Student: Which surface of the target, a DUF1569 domain-containing protein from Flavobacterium, does this minibinder cover?

Target: MKNIFIPSDNEELINRIAKLTPETQPLWGKMTVDQMMKHCIAPIDVATGDLVLKIPFLMSLLGKLMKNKVLNNKFKHNSPTAPQFIFKEKYDFEKVKSELIEKTRNFQNGTEVIKLAFHPFWGKLTSEDWNKLQWNHLDHHLRQFGV

Starting binder: SREEFLERMYEIADRLYDIAKILEENEDNEEAIAIHADIVASFKIFVRMLKEADYYYGQEGFGFDEEDIELALSVFEKAIEALLEKIEEHRRRR

The two are predicted to dock like this:
């Protein structure tokens, strides 16, 4: 299993992101490449505390019931996303790409970059859970865009 | 099935609306008002997640598998029943 906190594994993600161009088209779905990169940044910002995600109690309960299924399964092509992670505008490709690379590389500084004690939707997460969540999400969307 | 899930979602929305009307006449029931608001906010998020799945992922059919939708709808239905119980309990105490 790959580990986003291990530099050699992390650099594999960086190399895949680097292959993206403004013209890269998704293999499925309707996101543009710039929207996809914004979408990938948002969960990282939640983990580092740069984005505060507020969830009603009943939704957080539902999230806890679904936690193991989401952590142990590959994302499906139609997996839902939180409303705060929906980006439908046009974004500066080079700025967003640079930001995604920087924030992805930041995981190489170790698990201390995770500032969130409890995920608002998934609850308490171990370092292994954080790796599964972040790796699988990035891997899914990079595959979506053919890289 | 998609049709069965849509029918349950419309019924959930109708029940939440009816409860809102009841709570307008029972403004002193602060606990029930708070629970109702949480259920409504949660249901709105769930519906939006279903509607946006096609945009990000490109397939019809909600984007959840049927087991996930069944779990979610069951949770909302049970929360509504528990809320109705609390409204009745408060009414009896008055």
């Amino acid at each position: 299993m790959k580990n986003i906190f291990i530099p050699s594994d992390n650099e594999e993600l960086i190399n895949r992101i680097a292959k993206l161009t403004p013209e890269t088209q998704p293999l499925w779905g309707k996101m543009t490449v710039d929207q996809m990169m914004k979408h990938c940044i948002a969960p990282i910002d939640v983990a580092t505390g740069d984005l505060v995600l507020k969830i009603p109690f009943l939704m957080s309960l539902l999230g806890k019931l679904m936690k193991n299924k989401v952590l142990n399964n590959k994302f499906k092509h139609n997996s839902p996303t939180a409303p705060q992670f929906i980006f439908k505008e046009k974004y500066d490709f080079e700025k967003v790409k640079s930001e995604l690379i920087e924030k992805t590389r930041n995981f190489q500084n170790g698990t201390e970059v995770i500032k969130l004690a409890f995920h608002p939707f998934w609850g308490k997460l171990t370092s292994e859970d954080w790796n599964k969540l972040q790796w699988n999400h990035l891997d899914h969307h990079l595959r979506q865009f053919g890289v | 099935s998609r049709e069965e899930f849509l029918e349950r979602m419309y019924e959930i929305a109708d029940r939440l609306y009816d409860i809102a009307k009841i709570l307008e006449e029972n403004e002193d029931n602060e606990e029930a008002i708070a629970i109702h608001a949480d259920i409504v906010a949660s249901f709105k998020i769930f519906v939006r997640m279903l509607k946006e799945a096609d945009y990000y992922y490109g397939q019809e059919g909600f984007g959840f598998d049927e087991e996930d939708i069944e779990l979610a709808l069951s949770v909302f239905e049970k929360a509504i029943e528990a809320l109705l119980e609390k409204i009745e309990e408060h009414r009896r105490r008055r």

Tutor: It covers a greasy helical patch around target Leu58, Met59 and Leu62, plus loops bearing Lys30, Met31, Pro80 and Ile86, mainly using its second and third helices. All structures and binding outcomes here are model predictions, with nothing measured.

Student: Taking the starting binder as the current lead, what does p.Asp38Asn/p.Ile45Val do?

Tutor: It underperforms in silico, and its placement becomes uncertain. Binder Asp38 originally hydrogen-bonds to the backbone of target Phe57 and Leu58, while Ile45 touches target Pro56, Met59 and Pro83. Losing the charge or shortening the hydrophobic side chain could be responsible.

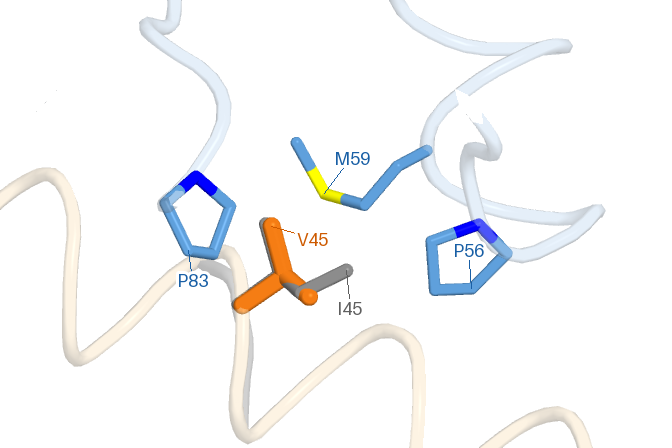
Binder p.Ile45Val beside target Pro56, Met59 and Pro83, with the old side chain gray, the new orange and target residues blue. Throughout, dashed lines are the polar contacts of just the one model drawn; the text goes by what most predictions agree on, which may be fewer bonds.

Student: And p.Glu67Asp?

Tutor: It is about level by the score, so the current lead stays. The shorter acid gives up a salt bridge and only grazes target Lys69, suggesting that this bridge contributes little.

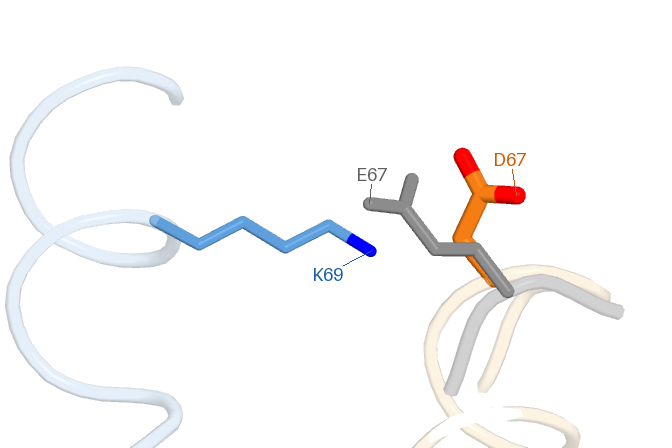
Binder p.Glu67Asp near target Lys69.

Student: What about p.Asp38Gln/p.Asp65Tyr?

Tutor: The calculation strongly disfavors it, and yields no reliable pose. Both substitutions remove acids: one bonded to the target backbone, the other paired with target Lys69 and Lys76. Their effects cannot be separated.

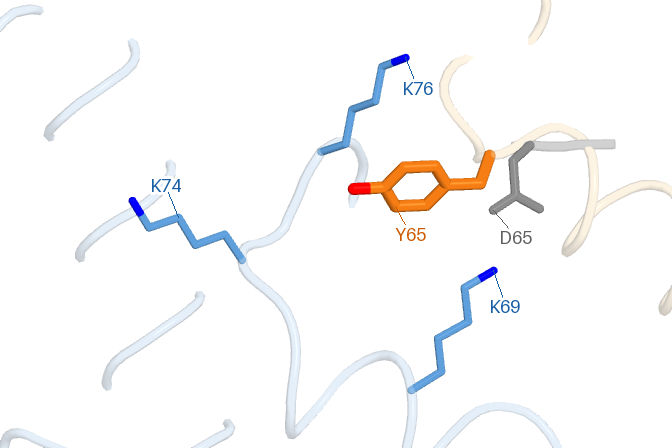
Binder p.Asp65Tyr with target Lys69, Lys74 and Lys76.

Student: How does p.Tyr56Val fare?

Tutor: It outperforms in silico and becomes the current lead. Valine keeps the contact with target Met31 and the backbone hydrogen bond to target Gln144, but loses tyrosine's contacts with target Thr81 and Ile86 and its bonds to the backbone of Phe85 and Phe87. Binder Asp65 also loses its bridge to target Lys76. These losses don't explain the gain; perhaps a compact side chain fits with less strain.

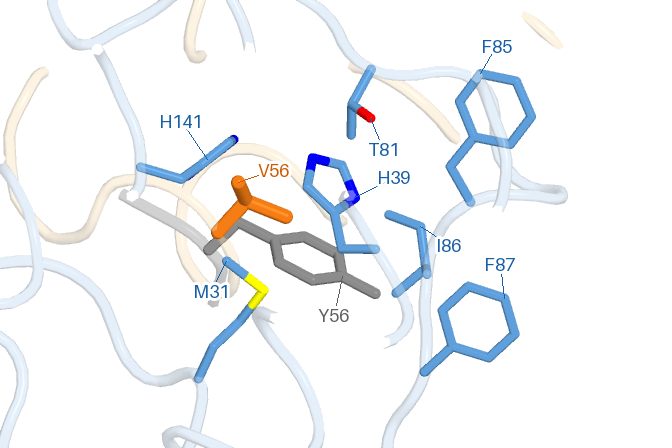
Binder p.Tyr56Val among target Met31, His39, Thr81, Phe85, Ile86 and Phe87.

Student: What happens with p.Glu52Asp/p.Glu60Tyr?

Tutor: That variant is inferior by the score. Binder Asp52 still touches target Ile86 but loses the bridge to Lys88. In the binder's loop, Tyr60 meets target Trp28, where glutamate had no lasting contact. An added contact evidently guarantees nothing.

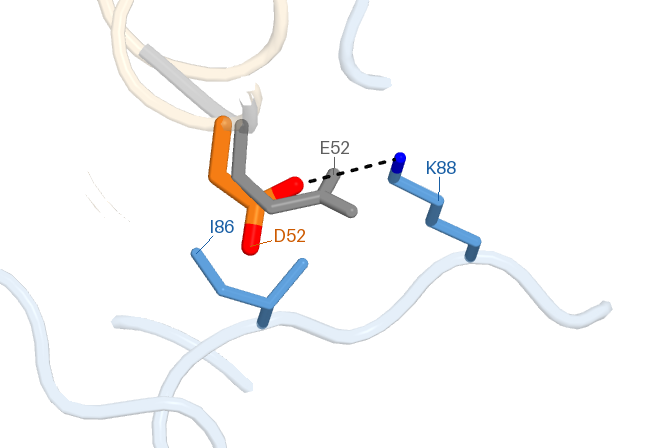
Binder p.Glu52Asp beside target Ile86 and Lys88.

Student: And p.Gly63Ser/p.Asp68Gly?

Tutor: The calculation is essentially indifferent, so neither is kept. Binder position 63 only skims the target either way. Gly68 gives up a salt bridge to target Lys69 and most contact with Met66, so aspartate seems dispensable there.

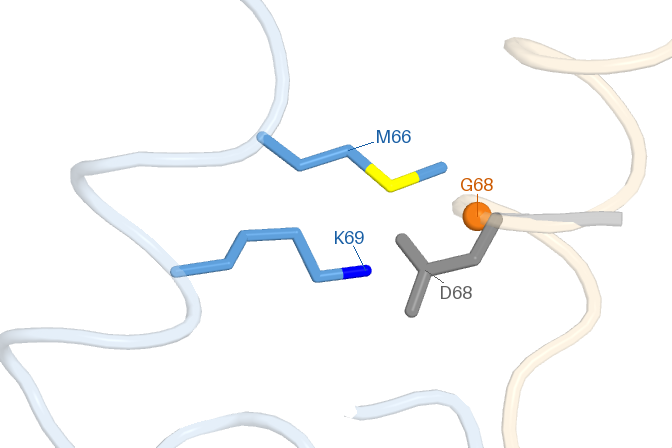
Binder p.Asp68Gly near target Met66 and Lys69.

Student: What comes of p.Tyr55Met/p.Asp65Ala?

Tutor: It underperforms badly in silico, with no dependable placement. Binder Tyr55 lies against target Lys30, Met31 and Lys88 and hydrogen-bonds to Gln35. Flexible methionine may be a poor replacement for that flat ring, though alanine also removes binder Asp65's bridge to target Lys69.

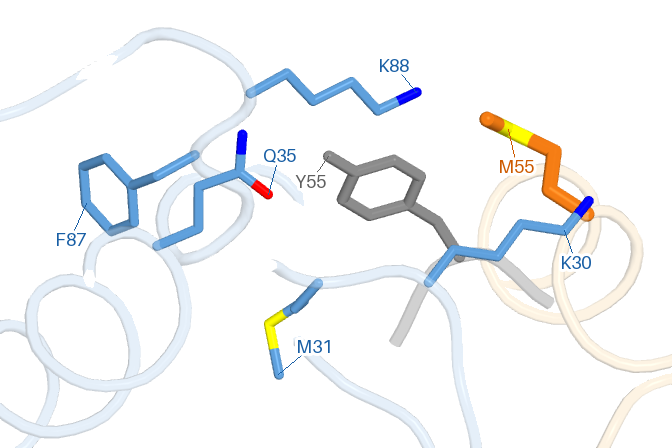
Binder p.Tyr55Met, laid onto the earlier design's pose, with target Lys30, Met31, Gln35 and Lys88.

Student: How about p.Asp38Gly/p.Tyr57Ile?

Tutor: It is far inferior by the score, and the binder's position is unresolved. Glycine cannot make Asp38's side-chain hydrogen bonds and tends to loosen helices. Isoleucine replaces a ring that rests against target Asn78, His140 and His141. Either could matter.

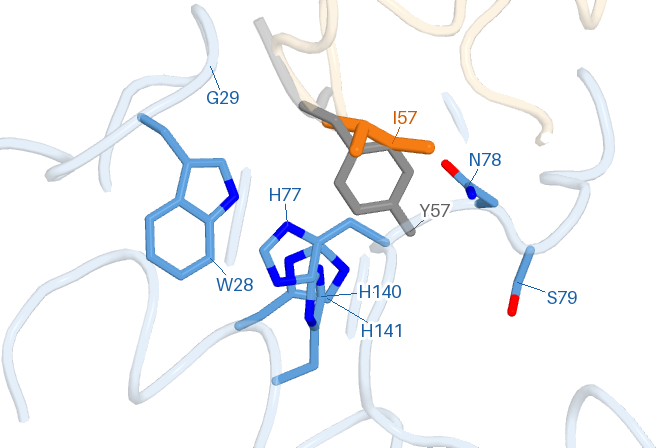
Binder p.Tyr57Ile near target Asn78, His140 and His141.

Student: What does p.Phe64Trp/p.Asp68Leu do?

Tutor: The calculation favors it, and both enter the current lead. Binder Trp64 keeps phenylalanine's partners, target Met66 and Pro80. Leu68 retains target Met66 and Lys69 and adds Val70, although binder positions 65 and 68 both lose salt bridges to that lysine. Hydrophobic coverage may suit this patch better than charge, but neither substitution is tested alone.

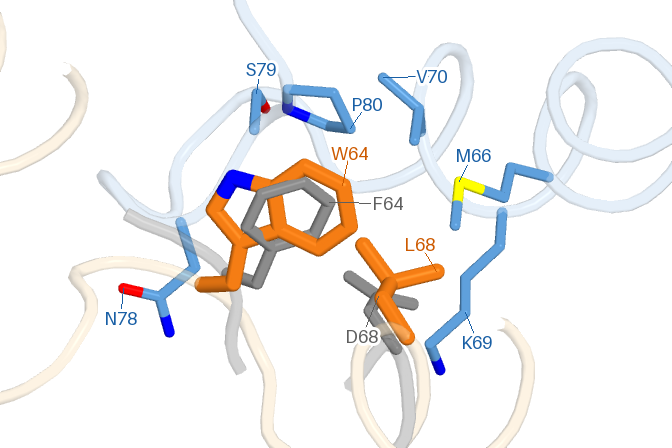
Binder p.Phe64Trp/p.Asp68Leu with target Met66, Lys69, Val70 and Pro80.

Student: And p.Ile45Ala/p.Leu68Phe?

Tutor: In silico, it underperforms by a wide margin. Binder Ala45 hardly reaches target Met59 and Pro83, probably leaving a gap. Phe68 trades target Lys69 and Val70 for Pro80, while binder Trp64 loses target Met66, hinting that the rings compete for space.

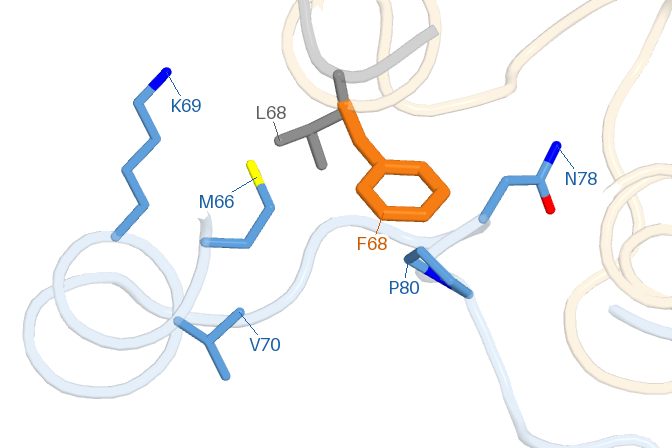
Binder p.Leu68Phe among target Met66, Lys69, Val70 and Pro80.

Student: What about p.Ala72Trp/p.Val75Leu, in the third helix?

Tutor: The calculation disfavors it. Binder Leu75 keeps valine's partners, target Leu58 and Leu62. Trp72 reaches beyond target Leu62 to Met59, Met66, Pro80 and Phe121, but binder Met49 and Trp64 lose target Met59 and Met66, respectively. The large ring may displace its neighbors.

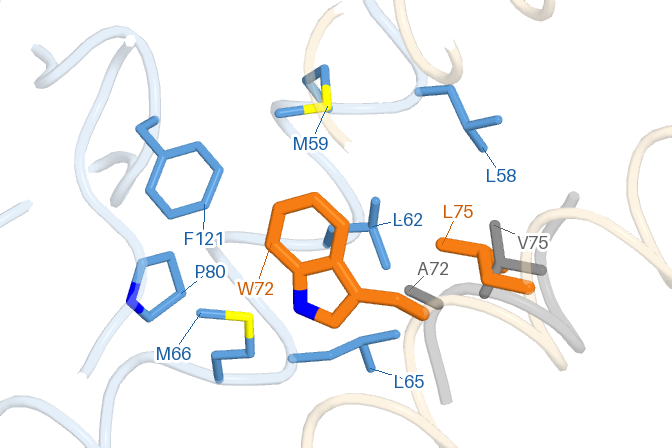
Binder p.Ala72Trp/p.Val75Leu with target Leu58, Met59, Leu62, Met66 and Phe121.

Student: How does p.Glu52Asp/p.Tyr55Phe compare?

Tutor: It is superior by the score and becomes the current lead. Binder Phe55 loses the hydrogen bond to target Gln35 and a backbone bond to Met31, but stays against Lys30, Met31 and Lys88 and gains Ile86. Binder Asp52 again lacks the bridge to target Lys88. Since it also appears in a disfavored variant, phenylalanine is the likelier contributor, though that remains an inference.

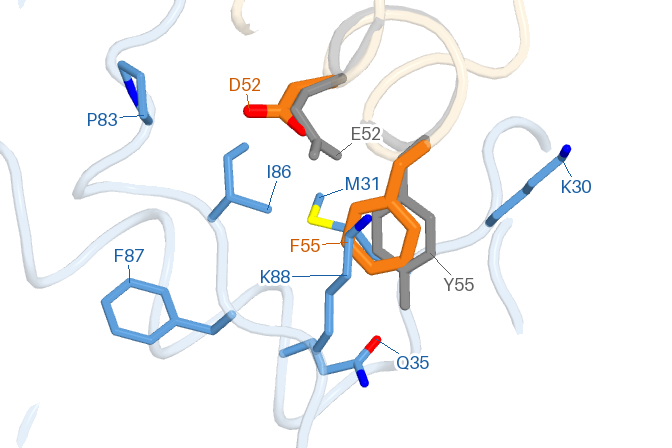
Binder p.Glu52Asp/p.Tyr55Phe with target Lys30, Met31, Gln35, Ile86 and Lys88.

Student: And p.Glu67Leu/p.Leu68Gln?

Tutor: This one underperforms in silico. Both positions exchange target Lys69 for Phe75, ending binder position 67's salt bridge, and binder Phe46 loses target Met59. That bridge seemed expendable earlier, so placing polar glutamine against target Met66 may be the greater cost.

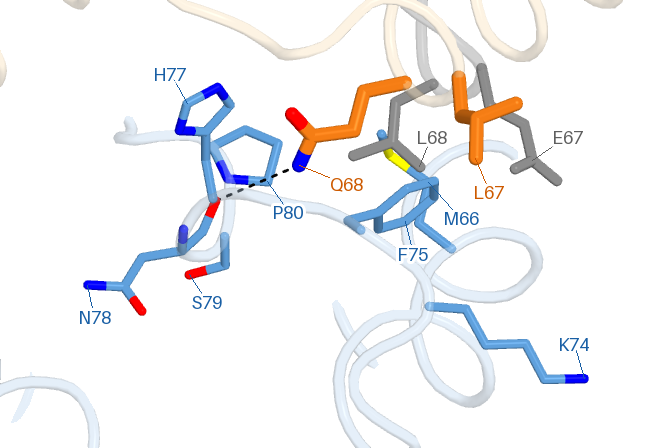
Binder p.Glu67Leu/p.Leu68Gln near target Met66 and Phe75.

Student: What does p.Leu71Tyr do?

Tutor: It comes out inferior by the score. Tyrosine adds target Leu62 and Met66 to leucine's contact with Leu65. Elsewhere, binder Tyr57 loses target His141, and binder Gln59 loses its hydrogen bond to target His77. The extra bulk may shift the binder.

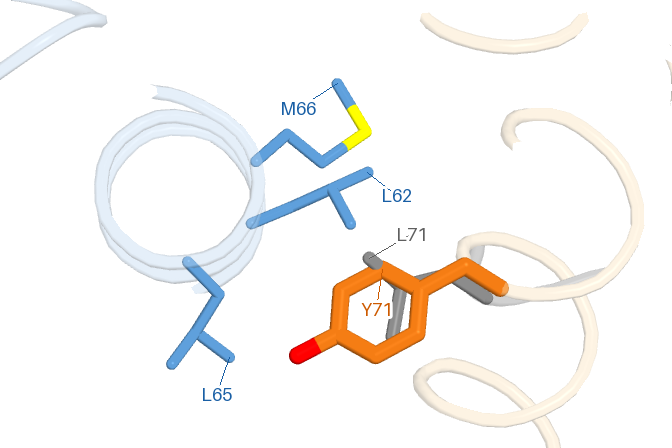
Binder p.Leu71Tyr against target Leu62, Leu65 and Met66.

Student: How about p.Ile45Leu/p.Phe62Leu?

Tutor: The calculation favors this pair, making it the current lead. Binder Leu45 keeps target Met59 and Pro83 and swaps Pro56 for Ile55, while binder Phe55 gains target Phe87. Binder position 62 has no persistent target contact either way. Leucine's shape may fit better at 45, but an indirect effect from the loop is possible.

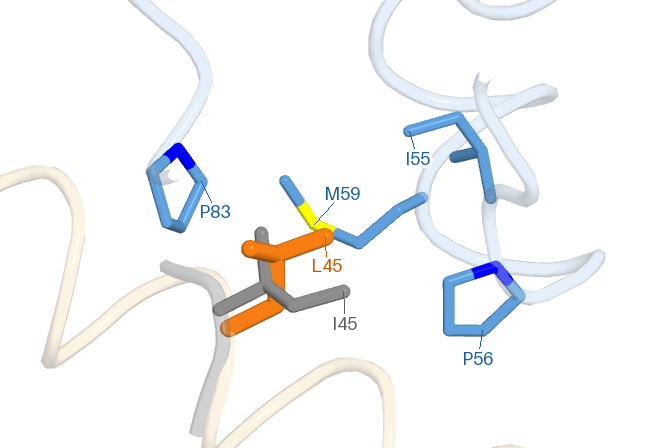
Binder p.Ile45Leu among target Ile55, Pro56, Met59 and Pro83.

Student: And p.Val56Thr/p.Ala72Val?

Tutor: It is heavily disfavored by the calculation. Binder Thr56 keeps valine's partners, target Met31, His39 and Gln144, but may bury a hydroxyl unfavorably. Val72 adds target Met66, yet binder Leu68 loses target Val70 and binder Leu71 loses target Leu62 and Leu65, suggesting crowding.

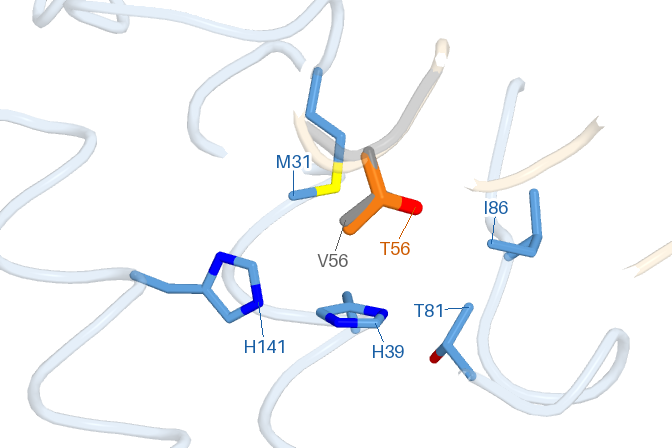
Binder p.Val56Thr near target Met31 and His39.

Student: What happens with p.Ile39Arg/p.Phe76Ala?

Tutor: By the score it is much inferior, and no trustworthy pose emerges. Both original binder residues touch target Leu58. Introducing a charge and removing a ring plausibly spoils that hydrophobic seat, or the binder's own core.

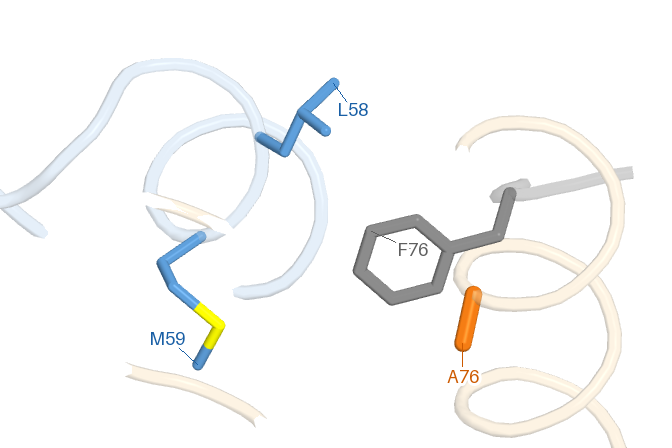
Binder p.Phe76Ala beside target Leu58 and Met59.

Student: And p.Val56Ser/p.Leu68Asn?

Tutor: It underperforms severely in silico. Binder Ser56 loses target His39, and Asn68 keeps target Met66 but loses Val70 and Phe75. Binder Phe55 and Val75 also shed contacts, though Tyr57 gains one. Both substitutions put polar groups where hydrophobic ones probably fit better.

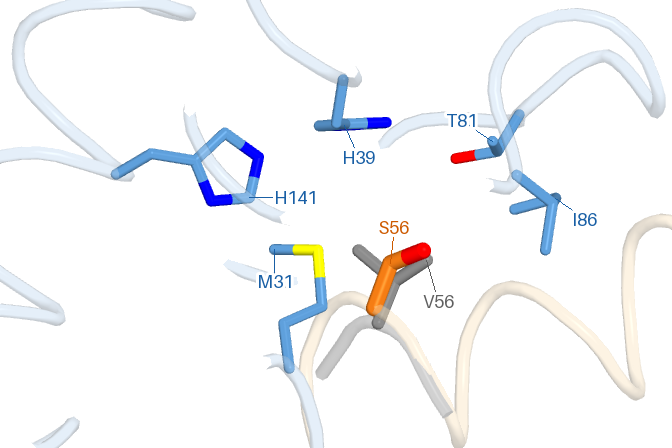
Binder p.Val56Ser near target Met31 and His39.

Student: Which design comes out best overall?

Tutor: The one carrying p.Ile45Leu/p.Glu52Asp/p.Tyr55Phe/p.Tyr56Val/p.Phe62Leu/p.Phe64Trp/p.Asp68Leu. It is far superior to the start by the score, with a confidently predicted interface.

Final binder: SREEFLERMYEIADRLYDIAKILEENEDNEEAIAIHADIVASFKLFVRMLKDADFVYGQEGLGWDEELIELALSVFEKAIEALLEKIEEHRRRR

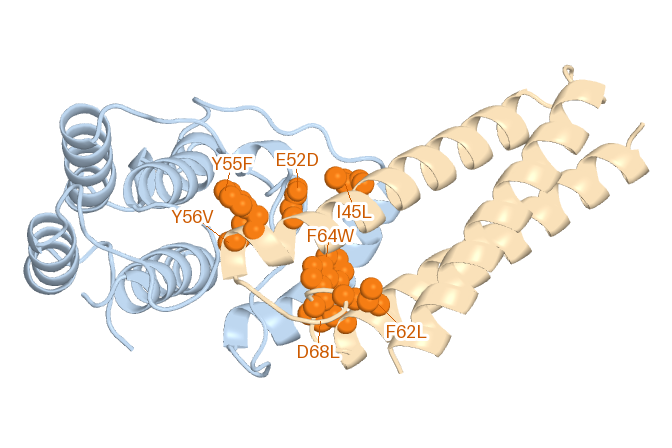
The whole final complex, with the target pale blue, the binder pale orange and side chains differing from the start as orange spheres.

Student: So what does this target want from a binder?

Tutor: The predictions favor fitted hydrophobic side chains. On the binder, that means Ile39 and Phe76 against target Leu58, Leu45 against target Met59, and Trp64 and Leu68 around target Met66. At the target's loops they favor aromatic binder residues at 55 and 57, with compact, nonpolar Val56 between them. Binder Asp38 is worth retaining for its hydrogen bonds to the target backbone, whereas several salt bridges to lysines appear expendable.

The predictions argue against shrinking binder position 45, putting small polar residues at 56 or amides in place of Leu68, and adding bulk at 71 or 72. Most of these lessons come from paired substitutions, so the role of any single position remains tentative.